# Minibinder substitutions against a Bacteroidota pyrophosphokinase

The target was 2-amino-4-hydroxy-6-hydroxymethyldihydropteridine pyrophosphokinase from Bacteroidota.

Target sequence: MKETDVCILLGSNMGDREGVLQSAIAEIVKHCGTVSIQSSIYETEPWGFQGENDFLNQVIIIKTSLTPTELLHKLLEIEISLGRKRKNSSAYISRNIDLDILYYASMVVQTDVLSIPHPRLHLRRFTLVPLCELLPDFIHPVLQKSHSELLQTLDDSSPVKLFAKSFSI

Starting binder: MSYNFAERLEQLPPEDKEVFRKLLKKAEKVDDDDESIDKFFEENYDDLEALRKKVAGDESEDPFEFFYLLFLEMKKIQRWRR

Here is the predicted structure of the unmutated complex.
């Protein structure tokens, strides 16, 4: 069985934020692959909209046998299952979790429905901080810079605070 | 048994991809609250259902689960472009 290393960003800003991150990881293990490592959980203020809780963000690295499009579909299904509860009504519940593919090995994919590496990961401190925790020296396959270099030169001063420390660190 | 909606979207003929691109553009103006999303589904039901039949066919039992899946993907695409 061939498995590929994939880097996933998790984000939550509603309800039991830490609990939904844990539930998302459990669903990823159940449906997508095995988790190799998890970053610490970081807290940031929501960019552009001040009426919500601060975001919690976490990066994980998994090994998967799913193709990039299969993985995208499974992650969206997990978002639906965790963010929306079916009721005996037509009302939909707001999302509680975002699951984004940051890298799929060192592939570069640009289609109408999928962009890998995530096209904005290098522009956001809330993404680069946990990436630097796990993979400080990994080279972005398009930008040809390490995560440490990308973070050092980033023009984003948004505070990123440690929320919960990873046990593997 | 399980379908790959993203792969099937990529493989649609050009006229059906234009339906997707039209919906993607309309979704730009939709706020992330339940009322706005429900209104978007109601206003665009025929186009969304036409896409569902071509992408998922009988493999999607609840049309609104497919609509929401597609909506989440459209919002992810928009965040990539900003």
């Amino acid at each position: 069985m061939k498995e590929t290393d994939v880097c996933i960003l998790l984000g939550s800003n509603m309800g039991d934020r830490e609990g939904v991150l844990q539930s998302a990881i459990a669903e990823i293990v159940k449906h997508c692959g095995t988790v190799s490592i998890q970053s610490s959980i970081y807290e940031t203020e929501p960019w552009g909209f001040q009426g919500e809780n601060d975001f919690l963000n976490q990066v994980i690295i998994i090994k998967t046998s799913l193709t990039p499009t299969e993985l995208l579909h499974k992650l969206l299904e997990i978002e639906i299952s965790l963010g929306r509860k079916r009721k005996n009504s037509s009302a939909y519940i707001s999302r509680n979790i975002d699951l984004d593919i940051l890298y799929y090995a060192s592939m570069v994919v640009q289609t109408d429905v999928l962009s890998i590496p995530h096209p904005r990961l290098h522009l956001r401190r809330f993404t680069l901080v946990p990436l630097c925790e796990l993979l400080p020296d990994f080279i972005h396959p398009v930008l040809q810079k390490s995560h440490s270099e990308l973070l050092q030169t980033l023009d984003d001063s948004s505070p990123v605070k440690l929320f919960a420390k990873s046990f593997s660190i | 048994m399980s379908y790959n909606f993203a792969e099937r979207l990529e493989q649609l003929p050009p006229e059906d991809k234009e339906v997707f691109r039209k919906l993607l553009k309309k979704a730009e103006k939709v706020d992330d609250d339940d009322e706005s999303i429900d209104k978007f589904f109601e206003e665009n039901y025929d186009d969304l259902e036409a896409l569902r039949k071509k992408v998922a066919g009988d493999e999607s039992e609840d049309p609104f689960e497919f609509f929401y899946l597609l909506f989440l993907e459209m919002k992810k695409i928009q965040r990539w472009r900003r």

Nothing was measured in the lab: every structure and every outcome came from computational prediction.

## The binder's N-terminal region and helix 4

E10A, in helix 1 of the starting binder, was computed to be highly unfavorable, leaving no reliable binding pose. The glutamate had hydrogen-bonded to target T111 and lain against T111 and V113. Alanine probably offered too little reach, and its side chain cannot hydrogen-bond.

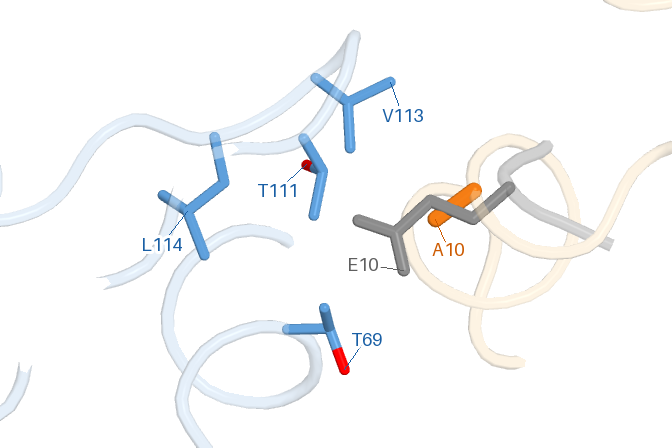
E10A near target T111 and V113, with the old side chain in gray, the new one in orange and target residues in blue. Here and below, any dashes link polar atoms that lie close in one sampled model; the text follows the consensus of the predictions, so the two can differ.

With K76F and R79H together in helix 4, the modelled interface deteriorated sharply and the binder's placement became uncertain. Binder K76 had formed salt bridges with target E79 and D100 and a hydrogen bond to the L99 backbone, none of which a phenyl ring can supply. Binder R79 had sat near the like-charged target R95. Losing the lysine was a plausible cause, but the two effects were not separated.

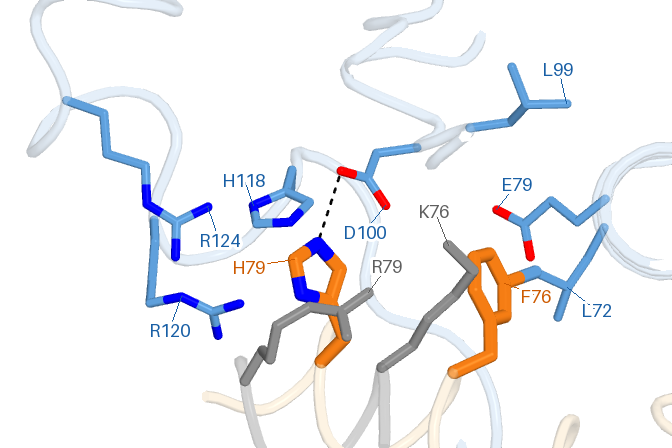
K76F and R79H near target E79, L99 and D100.

Y3D and N4G, in the N-terminal loop, were predicted to destabilize the complex severely, with no dependable pose. Binder Y3 had rested on target H73 and made a backbone hydrogen bond with it, while N4 had hydrogen-bonded to target T69 and touched E70. The smaller pair may have cost both packing and loop rigidity.

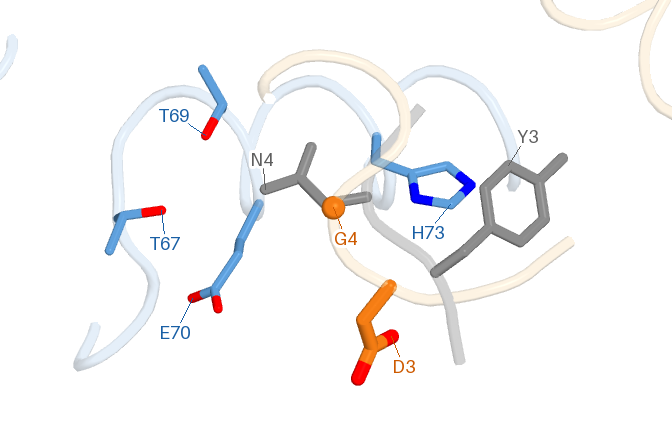
Y3D and N4G beside target T69, E70 and H73.

F5Y, in helix 1, was computed to be very unfavorable and gave no convincing pose. The phenylalanine had lain against target H73 and L76, so the added hydroxyl may have been too bulky or too polar there.

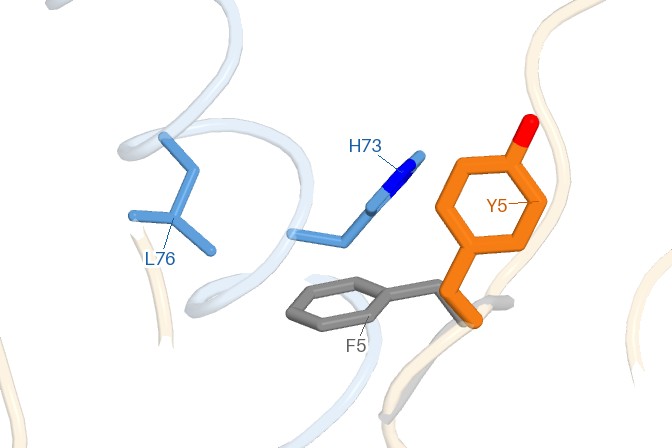
F5Y next to target H73 and L76.

The candidate combining N4S with R21G in helix 2 made the modelled interface deteriorate heavily, and the binder could not be placed with confidence. It replaced the asparagine bonded to target T69 and removed a salt bridge to target D112. Glycine can also weaken a helix, so several explanations remained open. The starting binder was still the current lead.

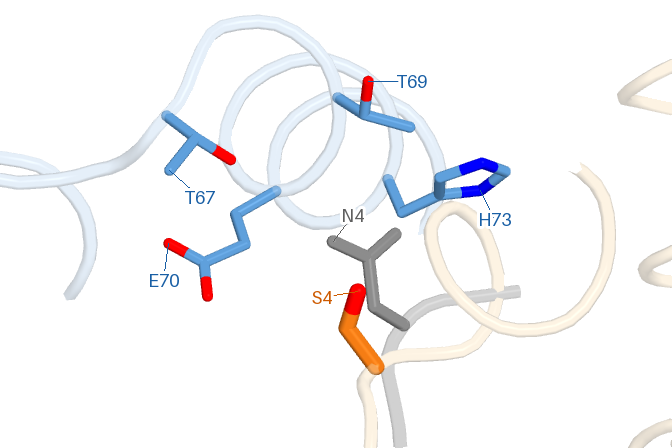
N4S near target T69 and E70.

## The target's L72, L76, V113 and D112

E73L, in helix 4, was predicted to stabilize the complex and became the current lead. The glutamate had only grazed target L72, L76 and V113, whereas leucine packed against all three. Matching this hydrophobic patch with a nonpolar side chain probably outweighed the loss of two other contacts, binder F5 with target L76 and binder L72 with target R95.

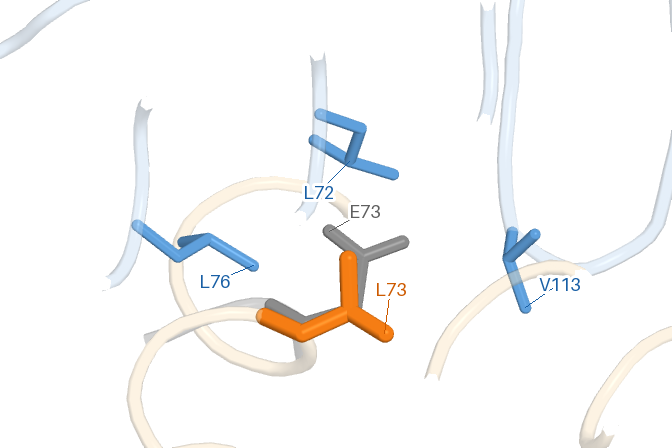
E73L among target L72, L76 and V113.

R21K left the modelled interface essentially unchanged and was not kept. The arginine's salt bridge with target D112 gave way to a marginal lysine contact, suggesting that this charge pair contributed little.

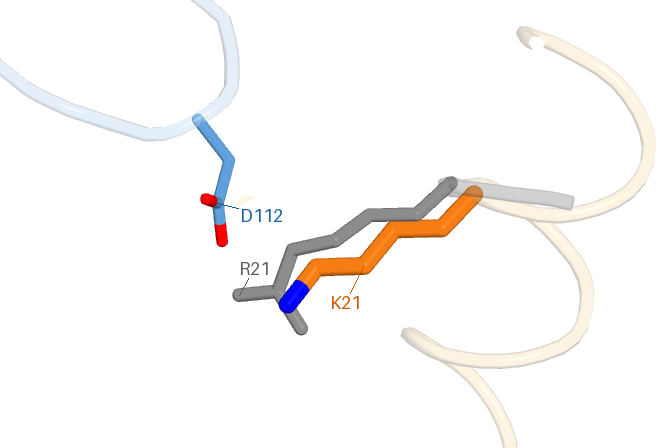
R21K opposite target D112.

L73R was computed to be strongly unfavorable, and no trustworthy pose emerged. It put a long, charged side chain where leucine had met target L72, L76 and V113, a surface poorly suited to compensating for a buried charge.

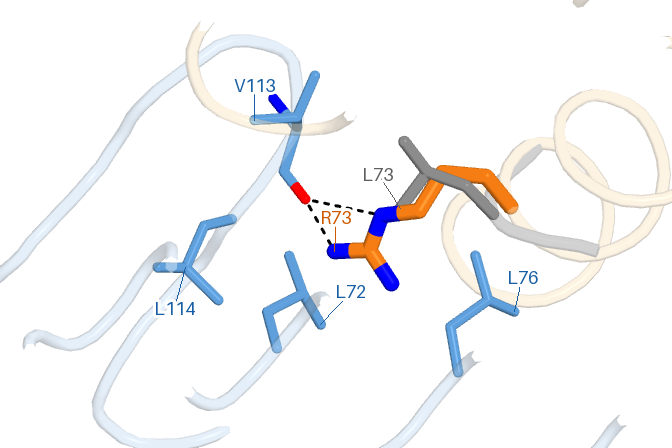
L73R facing target L72, L76 and V113.

When D62L was paired with L73E, the modelled interface deteriorated badly and no clear pose remained. Binder D62, in a loop, had made no consistent target contact, and L73E gave up the hydrophobic packing. The starting binder had held a pose with E73, however, so D62L may have added to the damage, perhaps through the binder's own fold.

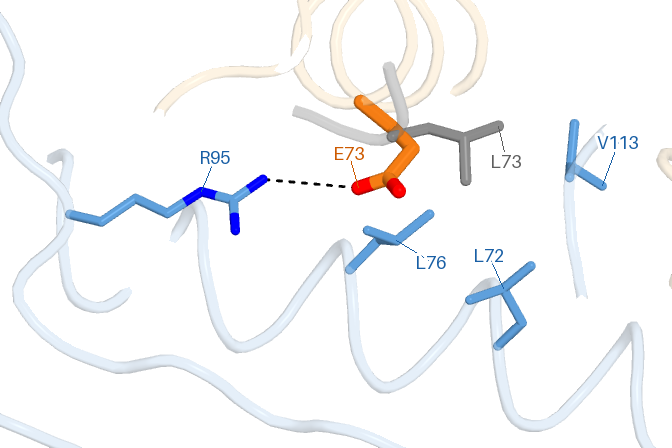
L73E close to target L72, L76 and V113.

E7D in helix 1 and R21Q together were computed to be about neutral, and the current lead stayed. Binder position 7 drew back from target T69, and glutamine only brushed target D112. Once more, the salt bridge from R21 appeared dispensable.

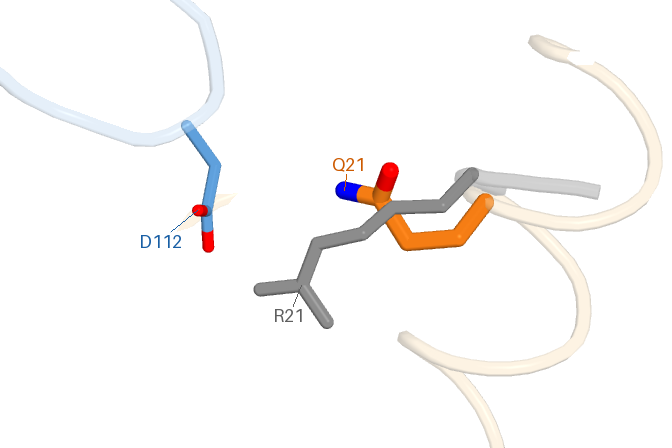
R21Q beside target D112.

## The target's Y92 loop and the helix bearing T69 and H73

Y68Q, in helix 4, made no appreciable difference to the modelled interface and was set aside. Glutamine kept the tyrosine's contact with target Y92 and its hydrogen bond to that residue's backbone, but lost the packing on target I80. An aromatic ring did not seem necessary here.

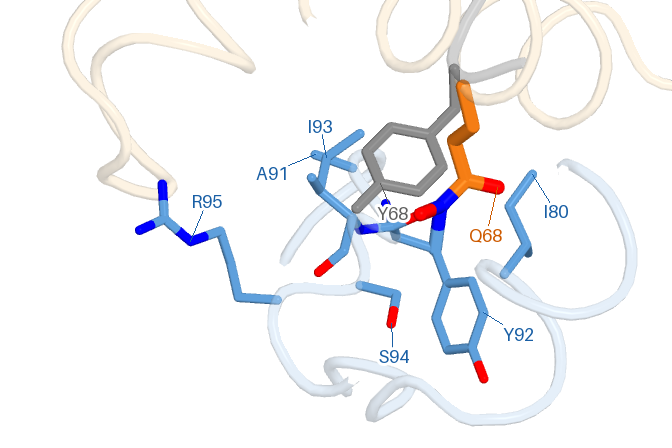
Y68Q near target I80 and Y92.

With F5L and K25E, the modelled interface improved, and this candidate became the current lead. Leucine preserved the backbone hydrogen bond to target H73 without the ring's packing, and binder position 25, in helix 2, had no stable target contact before or after. Elsewhere, binder A6 reached target V113, binder L72 regained target R95, and W80 hydrogen-bonded to target H118. Binder N4 lost target E70, and L73 lost target L72 and V113. These mixed shifts did not clearly explain the gain or assign it to either substitution.

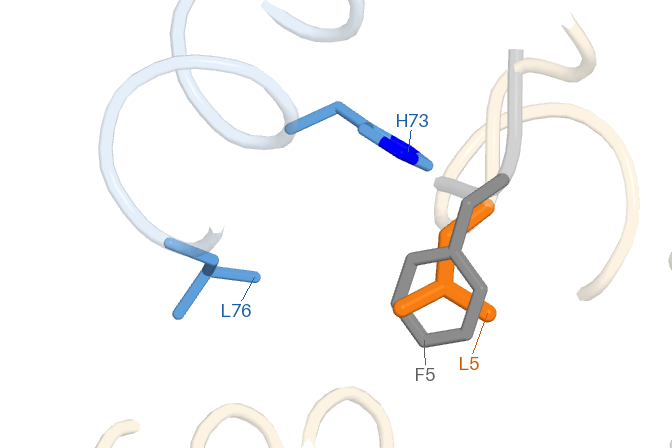
F5L alongside target H73 and L76.

L73N was predicted to destabilize the complex and was dropped. Asparagine still touched target L76, as leucine had, while binder M1 lost its contact with target K74. A polar amide was probably a poorer partner for the hydrophobic patch, even at a similar size.

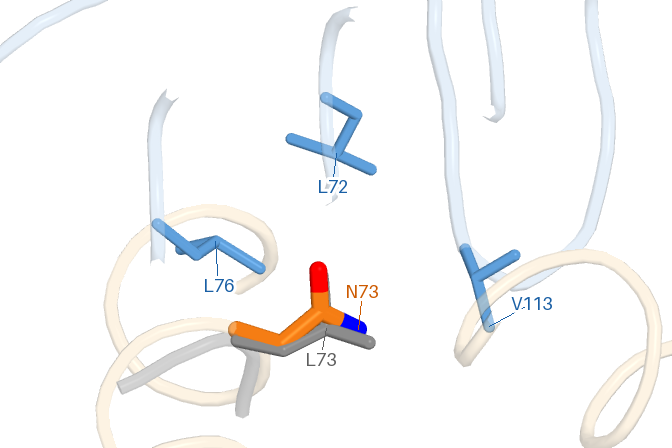
L73N by target L72, L76 and V113.

A6D, in helix 1, caused a large deterioration of the modelled interface. Aspartate retained alanine's contacts with target T69 and V113 and added target L72, while binder R79 gained a salt bridge to target D100. However, binder N4 lost its hydrogen bond to target T69, and M1 and binder L72 also lost packing. Pressing a carboxylate against largely nonpolar neighbors probably cost more than the new contacts returned.

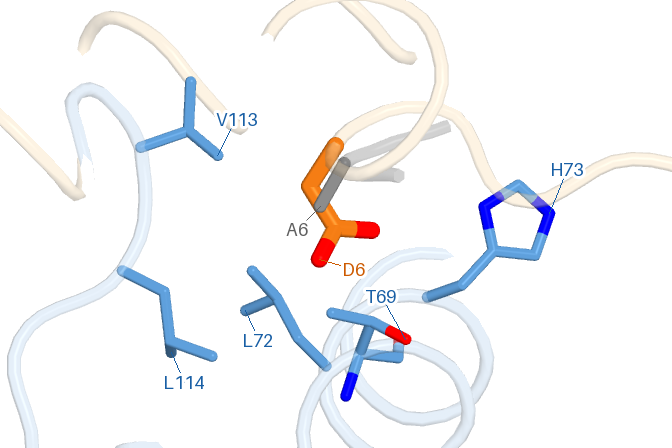
A6D amid target T69, L72 and V113.

A6P was computed to be favorable and was carried forward as the current lead. Proline packed against target L72 and H73 as well as T69 and V113, and binder N4 recovered its contact with target E70. Some contacts elsewhere disappeared, including the hydrogen bond from binder W80 to target H118. The compact, nonpolar ring probably filled this site better than alanine, and proline is often well tolerated in a helix's first turn.

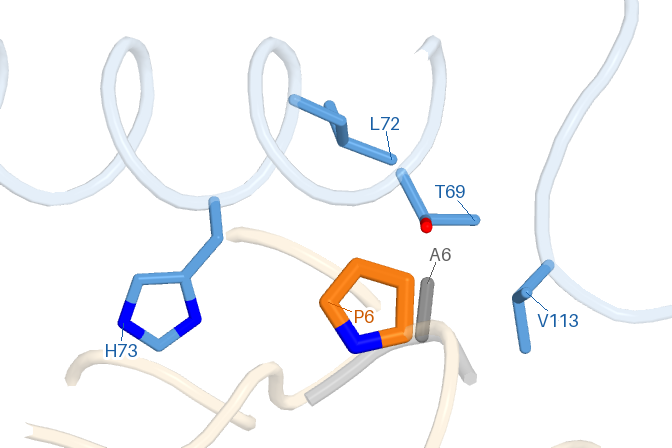
A6P against target T69, L72, H73 and V113.

Y68T and L72Y, both in helix 4, left the predicted stability of the complex about the same and were not adopted. Threonine largely gave up the packing of Y68 on target I80, Y92 and I93, along with its hydrogen bond to the S94 backbone. The new binder Y72 kept the contact with target I80, reached R95 and hydrogen-bonded to the I93 backbone, while binder D34 gained a salt bridge to target R84. Gains and losses may have cancelled.

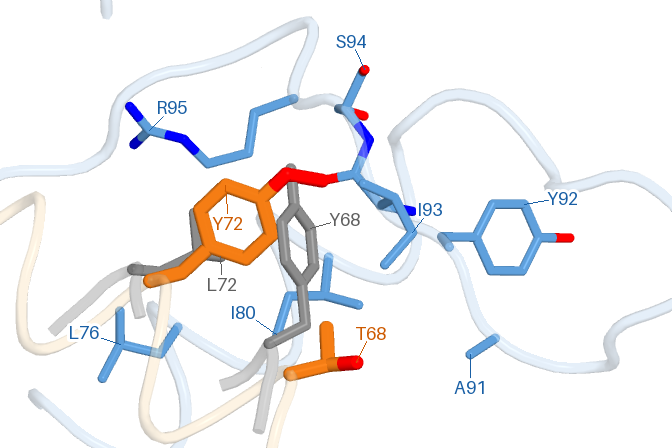
Y68T and L72Y near target I80, Y92, I93 and R95.

D38K, in helix 3, was computed to be roughly neutral and did not replace the current lead. The aspartate's salt bridge to target R86 was lost and lysine only skimmed target Y92, while binder M1 gained contacts with target E70, H73 and K74. Either the bridge mattered little or those distant contacts compensated.

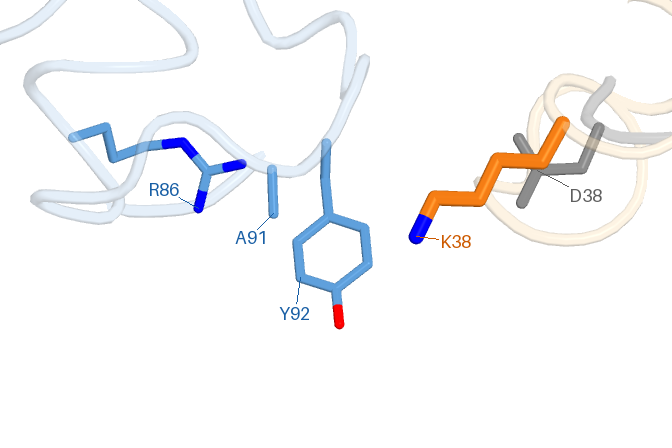
D38K near target R86 and Y92.

## What the target wants from a binder

The best design carried F5L, A6P, K25E and E73L. Its modelled interface was confidently placed and greatly improved over the start.

Final binder: MSYNLPERLEQLPPEDKEVFRKLLEKAEKVDDDDESIDKFFEENYDDLEALRKKVAGDESEDPFEFFYLLFLLMKKIQRWRR

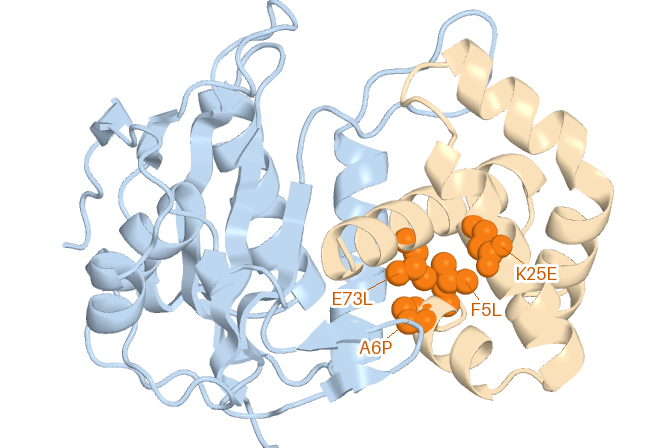
The whole final complex, with the target in pale blue, the binder in pale orange and side chains that differ from the start as orange spheres.

The predictions favored nonpolar side chains against the patch formed by target L72, L76 and V113: proline at binder position 6 and leucine at 73. They argued against aspartate at 6, charged or polar residues at 73, and tyrosine at 5, where both phenylalanine and leucine were accommodated.

Among polar contacts, they favored keeping binder E10 hydrogen-bonded to target T111. Binder K76, paired with target E79 and D100, and Y3 and N4, against target H73 and T69, also looked worth preserving, although these were only changed alongside other residues. Binder L69 on target L76 and I80, and W80 across target V113, L114, S115, H118 and P119, supplied further packing but were never varied.

The predictions were more permissive at binder positions 21, 38 and 68, where salt bridges to target D112 or R86, or an aromatic ring by target Y92, could be given up with little net change. Overall, they favored covering the hydrophobic patch with uncharged, nonpolar side chains while preserving the polar contacts to target T69, T111, E79 and D100.